Target, a WGR domain-containing protein from Pseudomonas: MSRHFCLTRRSPGVVTRIECAIHPLAGGQGLWTLLCAAGLDAAQPSAVKAQGPFHGLAEAQAVLGEIIDNLRGQGYRNVDEPSIWCLHMQAELRRQNAGRGHPAGDFRWVP

Starting design, a 92-residue minibinder: MLSEEAYELIENEIRKHARVVSGGENKIRFETKSGEEYVIVIDSDEDEVRIYDAEDYERGLDENADVFYISSPEELPAFADFLFALYLRRRA

Modelled complex:
């Protein structure tokens, strides 16, 4: 199952974009977070949020799937284009990991 | 840029899915179907919208708010969709 989604919705004169991903949190405790960036289909997101923590991958995947299904119900469609907000979500992940001890191994953002 | 129009758009989106507990000139307190309470603060001077857990708001814990930078009205529909997907979605 994919762990990162990029979705857009076209309206007259505007394209809105939402990117969602799940990632493990540092500290080796089996915790996961969901990261989301939203805004116009442009250079900067209007918002970046982390949600969680989730206990294990399966819980995080279920929440991610529900969010994607809801967005598709609002008219969003997946796009094949590369992530444009990966670095913004990585910055939020670093903020979430502050105070959780050292990273579990060589944790890095992976598409 | 953020004005009464933004307040009304956000409040209307919230009312579709949640109960507005109270509202003011720049503030909306609401309760989700799962019973979670949040406060949205619209700051037109800083072009941002902040979302707090109600408890954090009452304690003045500004660092715990989600901050959404909205510099134009075109961003409000994206904010509304984000609010719906992450805060207002319900299974009950």
């Amino acid at each position: 199952m994919s762990r990162h989604f990029c979705l857009t919705r076209r309206s007259p004169g505007v394209v809105t974009r939402i990117e969602c991903a799940i990632h493990p949190l540092a500290g080796g405790q089996g915790l996961w977070t969901l990261l989301c960036a939203a805004g116009l289909d442009a250079a900067q997101p209007s918002a970046v949020k982390a949600q969680g923590p989730f206990h294990g991958l399966a819980e995080a995947q279920a929440v991610l799937g529900e969010i994607i299904d809801n967005l598709r119900g609002q008219g969003y469609r997946n796009v094949d284009e590369p992530s444009i907000w990966c670095l913004h979500m990585q910055a939020e992940l670093r903020r979430q990991n502050a105070g959780r001890g050292h990273p579990a191994g060589d944790f890095r953002w992976v598409p | 840029m953020l004005s009464e129009e933004a307040y009304e758009l956000i409040e209307n989106e919230i009312r579709k899915h949640a109960r507005v507990v109270s509202g003011g000139e720049n503030k909306i307190r609401f309760e989700t179907k799962s019973g979670e309470e949040y406060v949205i603060v619209i700051d037109s001077d800083e072009d941002e919208v902040r979302i707090y857990d109600a408890e954090d708001y009452e304690r003045g814990l500004d660092e715990n708010a989600d901050v959404f930078y909205i510099s134009s009205p075109e961003e409000l529909p994206a904010f509304a969709d984000f609010l719906f997907a992450l805060y207002l979605r319900r299974r009950a």

The site spans a set of target strands, including R9, T16, C36, A38, L40, S46, A47 and K49, and a neighbouring helical stretch carrying E66, I67, N70, L71 and Q74. The binder meets it mainly with helix 3 and with strand 5, which pairs with the target backbone at S46. All structures and binding outcomes here are computational predictions, with no assay behind them. Each mutant is built on, and compared with, the best design so far, called the reference.

In the Y69F mutant, the predicted interaction with the target is preserved. Binder position 69, on strand 5, hydrogen bonds to target S46 from backbone to backbone, and phenylalanine keeps that bond, so the tyrosine hydroxyl appears dispensable. Binder L86 loses contact with target I67 at no evident cost. The starting design remains the reference.

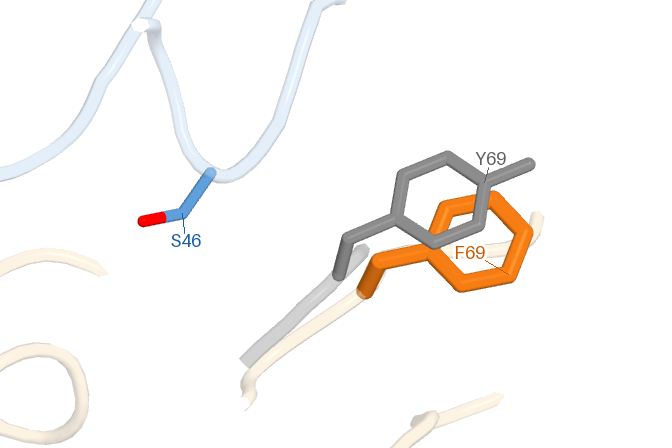
Y69F beside target S46, with the old side chain in gray, the new one in orange and the target in blue. Dashes in these pictures mark polar contacts in a single prediction; the discussion ignores those that don't recur across predictions.

Relative to the reference, E75F with Y87Q makes the predicted interaction much weaker. Both sit on binder helix 3, where E75 lies against target L40 and hydrogen bonds to S46, and Y87 both rests on and hydrogen bonds to target K49. Phenylalanine cannot make the glutamate's bond, and glutamine lacks the ring. The mutant has no reliable placement on the target, and either replacement could be responsible.

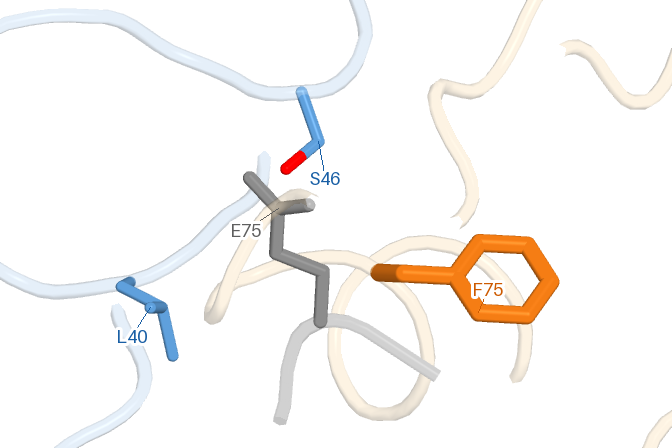
E75F near target L40 and S46, with the mutant laid onto the reference pose.

The effect of F68L on predicted binding is negative. In the reference, this strand 5 ring lies against target A47; with leucine, the model cannot dock the binder with confidence. Leucine is still hydrophobic, so the size or flatness of the ring probably matters.

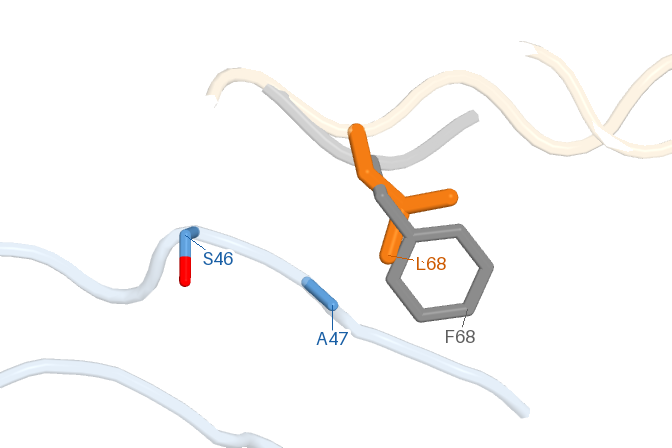
F68L with target S46 and A47.

Judged against the reference, the Y87D mutant's modelled hold on the target is far looser. An aspartate near target K49 might seem to offer a salt bridge, but no dependable pose emerges. Tyrosine can cover the lysine's aliphatic stem while also hydrogen bonding to it, and a short carboxylate probably cannot do both.

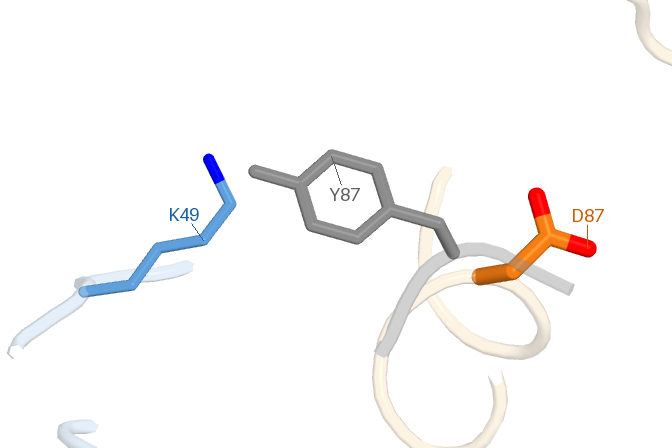
Y87D with target K49.

Per the model, E74A probably impairs recognition of the target. Binder E74, early in helix 3, leans on target L40, and trimming it to a methyl group leaves the pose uncertain. Although charged, glutamate has methylene groups that can cover a hydrophobic neighbour, which may be what alanine lacks here.

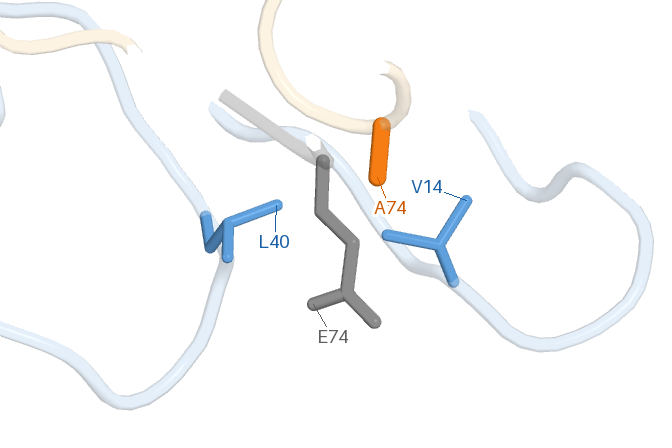
E74A with target V14 and L40.

In the F84L and L86E double mutant, the predicted interaction is greatly weakened. On binder helix 3, F84 lies across target N70 and Q74, while L86 fits among target C36, K49 and I67. No trustworthy complex is found for the mutant. Burying a charge in the leucine's largely nonpolar pocket is a plausible cause, though the loss of the ring at 84 may also contribute.

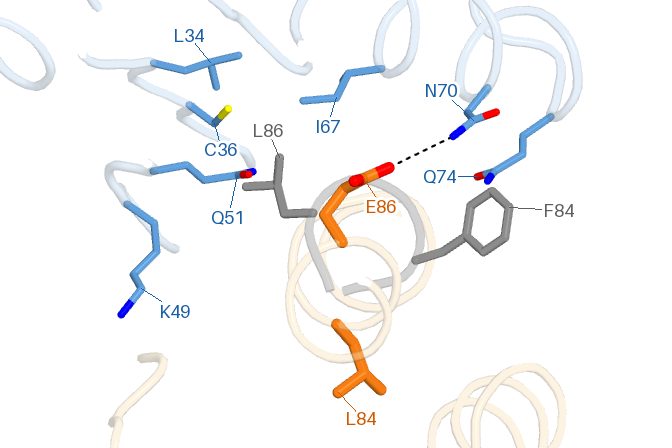
L86E and F84L with target residues including C36, K49, I67, N70 and Q74.

Relative to the reference, A78V makes the predicted interaction stronger. This helix 3 position faces target T16 and G39, and valine keeps those contacts with a larger, branched side chain. Since glycine has no side chain, there is probably spare room that valine fills better. Binder F68 also picks up target S46, and binder E74 reaches target V14. This mutant becomes the reference.

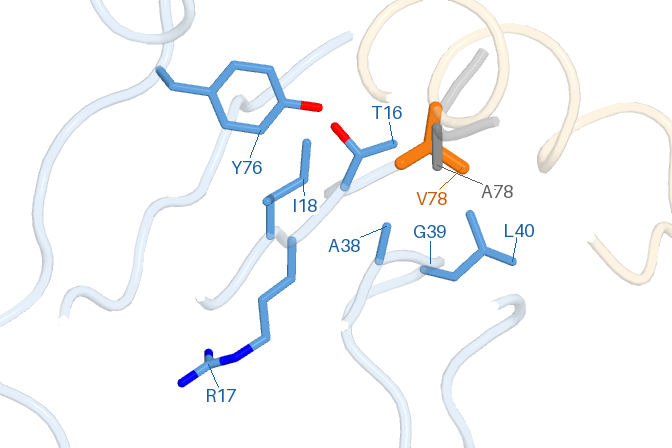
A78V among target residues including T16, I18, A38 and G39.

The combined effect of Y69R and F84Y on predicted binding is positive. Binder R69 retains the strand pairing with target S46 and makes a further hydrogen bond to it, again from the binder's main chain. Y84 covers target N70 and Q74 as phenylalanine did, and its hydroxyl may suit those polar amides. Neither replacement is tested alone, so the gain belongs to the pair, and both are carried forward.

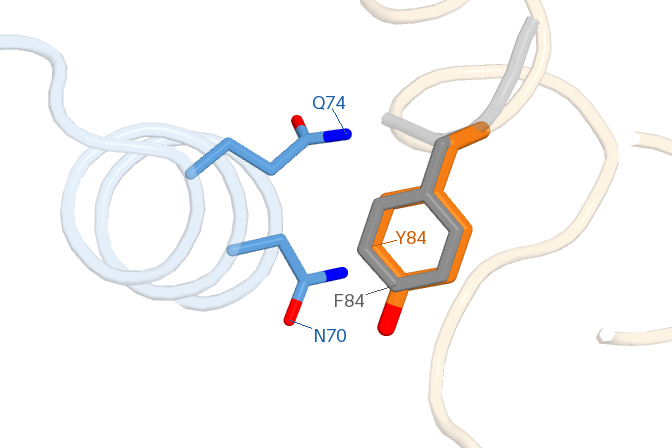
F84Y with target N70 and Q74.

Judged against the reference, the mutant with F82L and R91E has a far looser modelled hold on the target. Binder F82, in the middle of helix 3, spans target C36, A38, A47 and K49, whereas leucine reaches only A38. In the binder's terminal loop, R91 forms a salt bridge with target E66; glutamate brings a like charge and makes no lasting contact. Binder F68 and R69 also lose some of their contact with target S46. Both replacements remove something, and their shares cannot be separated.

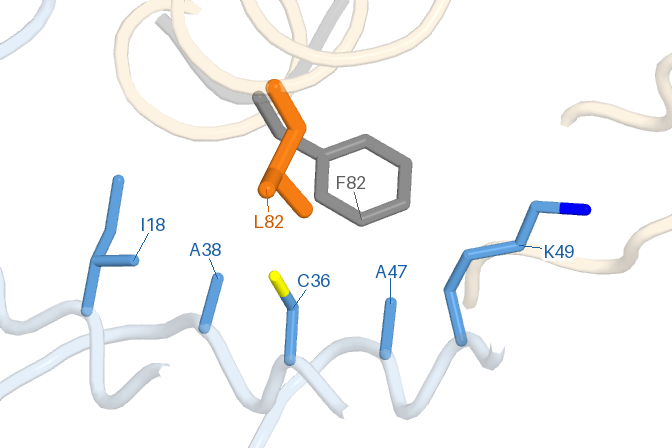
F82L with target I18, C36, A38, A47 and K49.

Per the model, E75M with F82L probably impairs recognition severely. The pose is too uncertain for new contacts to be read. Methionine could cover target L40 but is a poor substitute for the glutamate's hydrogen bond to target S46. Both mutants containing F82L fare badly, which suggests a need for the ring without isolating it.

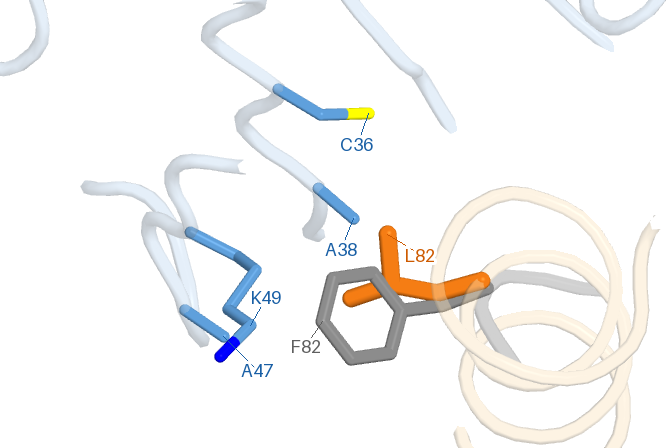
F82L with target C36, A38, A47 and K49.

In the P77Y and D81S double mutant, the predicted interaction is preserved. Binder D81 in helix 3 has a salt bridge to target R9 and a hydrogen bond to target Y76. Serine gives up the charge but hydrogen bonds to target R9, Q74 and Y76. Proline at 77 only grazes R9, while tyrosine there bonds to it through the backbone. The new hydrogen bonds may offset the lost salt bridge. Neither replacement is kept.

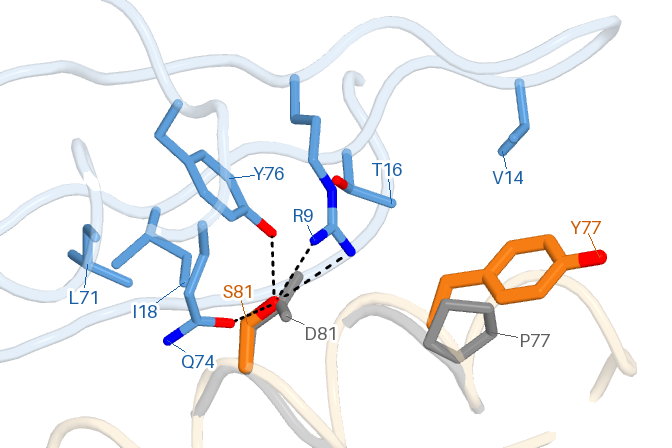
D81S and P77Y with target residues including R9, Q74 and Y76.

Relative to the reference, L86V makes the predicted interaction weaker. Valine still touches target K49 and Q51 but no longer reaches C36 or I67, and binder F82 loses C36 as well. This pocket seems to need the length of leucine as well as its hydrophobicity.

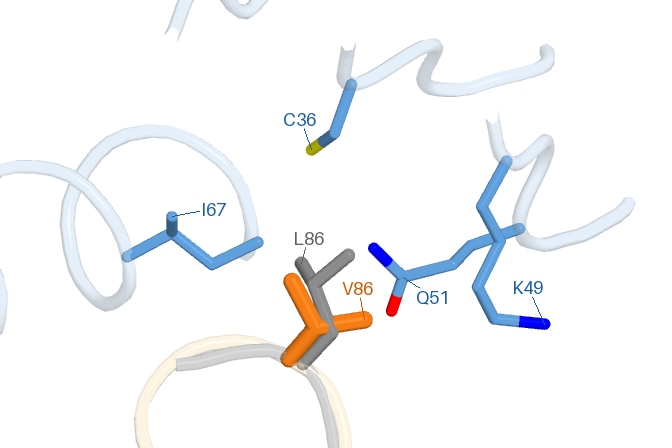
L86V with target C36, K49, Q51 and I67.

The effect of R89G on predicted binding is positive. At the end of binder helix 3, the arginine's salt bridge to target E66 disappears. Instead, the backbones of binder G89 and A85 hydrogen bond to target N70, and binder R90 bonds to target Q51. Some contacts shift further away: binder V78 trades target I18 for A38, F82 leaves A47, and R69 loses its added bond to S46. Removing the bulky side chain may let the helix end settle closer to the target. This mutant is the new reference.

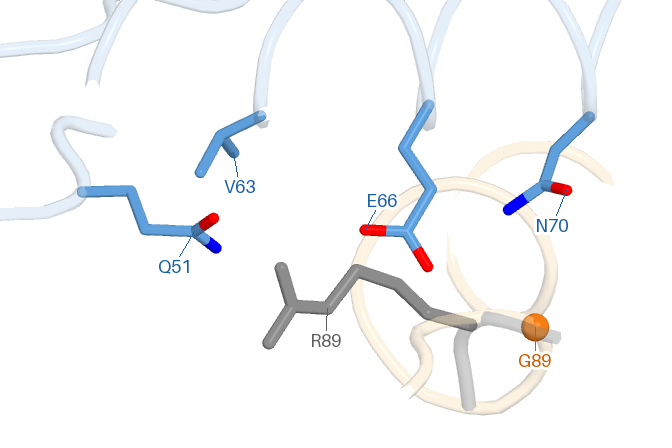
R89G with target Q51, V63, E66 and N70.

Judged against the reference, the R91K mutant's modelled hold is neither firmer nor looser. This binder loop position now hydrogen bonds to target E66 through its backbone. Lysine keeps that bond and the positive charge, and adds some packing against E66 without apparent benefit. Arginine stays.

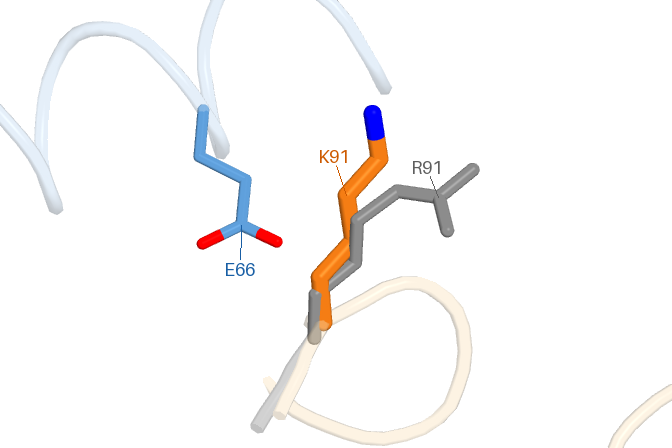
R91K with target E66.

Per the model, S22E probably leaves recognition of the target intact. The position lies on binder strand 1, and neither serine nor glutamate makes a persistent contact with the target. Binder V78 slips off target A38 with no clear consequence, and the reference is unchanged.

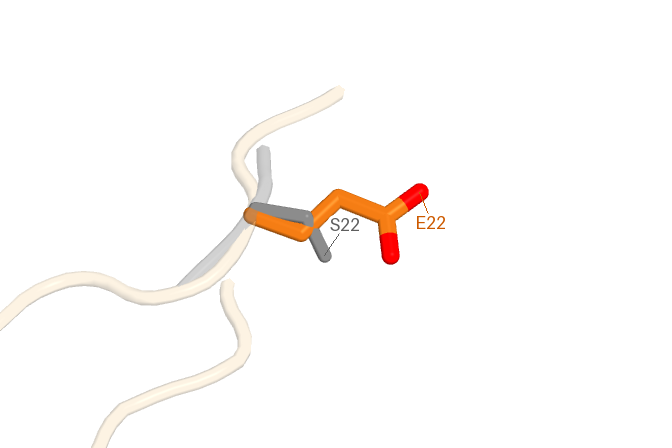
S22E, with no target residue close enough to be drawn.

In the Y84D mutant, the predicted interaction is weakened. Aspartate only brushes target N70 and Q74, which the ring covers. The backbone bonds from binder A85 and G89 to target N70 also go, as does the packing of binder R90 on target E66. The ring may therefore help seat the whole end of helix 3.

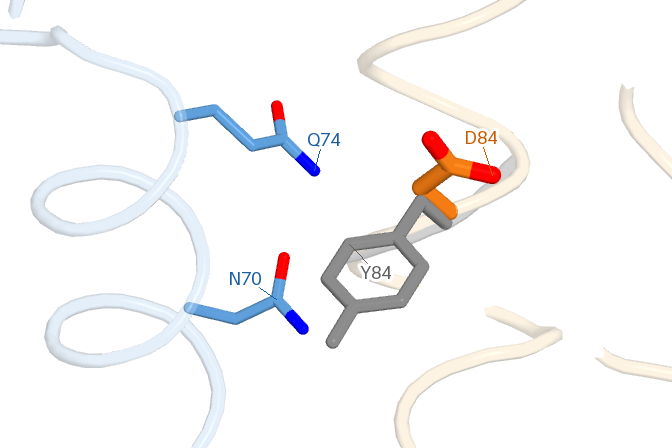
Y84D with target N70 and Q74.

Relative to the reference, V78A with R91N makes the predicted interaction much weaker. Alanine still meets target T16 and G39 but loses A38, while asparagine keeps the backbone bond to target E66. Binder A85 loses its bond to target N70, and binder R90 its salt bridge to E66. Undoing the earlier valine gain probably contributes, but so may removing a positive charge near E66.

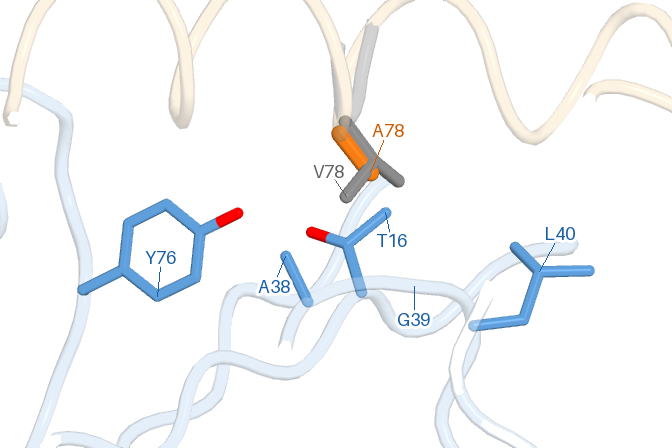
V78A with target T16, A38, G39, L40 and Y76.

The effect of Y84W on predicted binding is neutral. Tryptophan covers target N70 and Q74 and adds a hydrogen bond to the N70 backbone, while binder F82 regains target A47. Set beside Y84D, this suggests that broad aromatic cover matters more than which ring provides it. Tyrosine is retained.

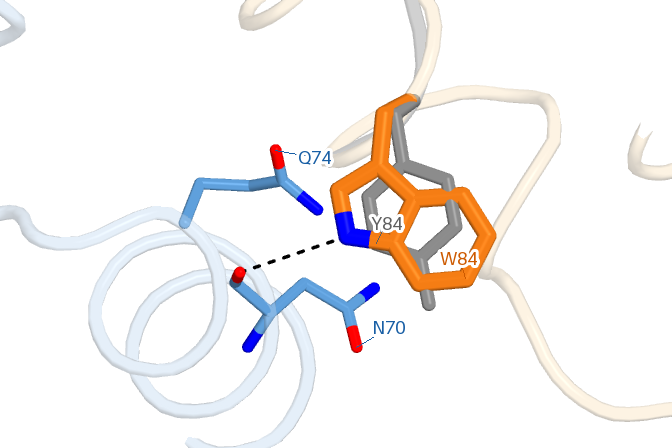
Y84W with target N70 and Q74.

Judged against the reference, the mutant with D66E and F68L has a far looser modelled hold on the target. Both replacements are on binder strand 5. The glutamate keeps the aspartate's packing and salt bridge with target K49, and leucine keeps target A47 but loses S46. Other contacts are even gained, such as binder V78 with target I18, so the contacts do not explain the size of the drop. F68L is also unfavorable alone, although D66E cannot be cleared.

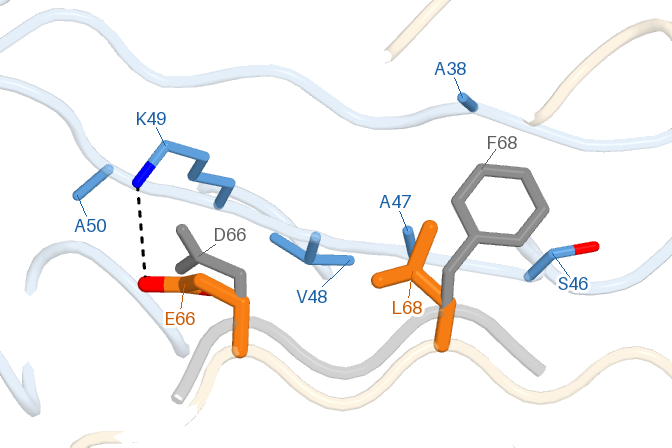
D66E and F68L with target residues including S46, A47 and K49.

The best design overall carries Y69R, A78V, F84Y and R89G. It is predicted to bind far better than the starting design, with a confidently modelled interface.

Final design: MLSEEAYELIENEIRKHARVVSGGENKIRFETKSGEEYVIVIDSDEDEVRIYDAEDYERGLDENADVFRISSPEELPVFADFLYALYLGRRA

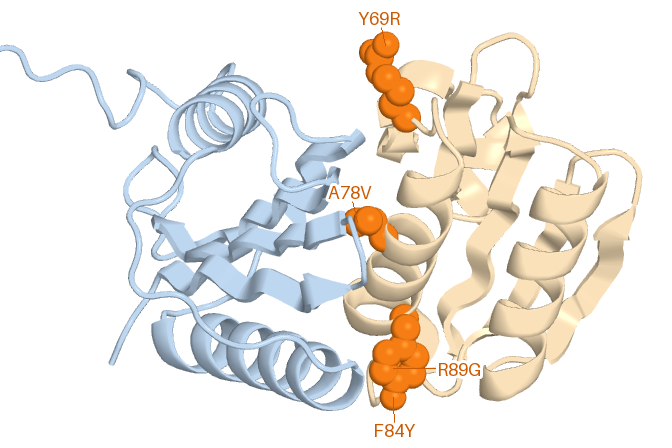
The final complex, with the target in pale blue, the binder in pale orange and the side chains that differ from the start as orange spheres.

Against this target, the predictions favor a helix with well-fitted hydrophobic side chains: valine at binder 78 over target T16, A38 and G39, leucine at 86 reaching target C36 and I67, and probably phenylalanine at 82 between them. They favor aromatic rings at binder 68 against target A47, at 84 across target N70 and Q74, and at 87, where tyrosine both covers and bonds to target K49. Glutamate is preferred to alanine at binder 74 beside target L40, while the case for keeping E75 and D66 rests only on double mutants.

At the helix end, the predictions favor glycine at binder 89, with the backbone bonding to target N70 and basic residues following near target E66. Binder 69 pairs with target S46 through its backbone and accepts different side chains, and 77 and 81 can change together with polar contacts to target R9 maintained. The changes to avoid are shrinking the side chains that pack against the target and putting acidic residues at 84, 87 or probably 86, even where a nearby target lysine seems to invite one.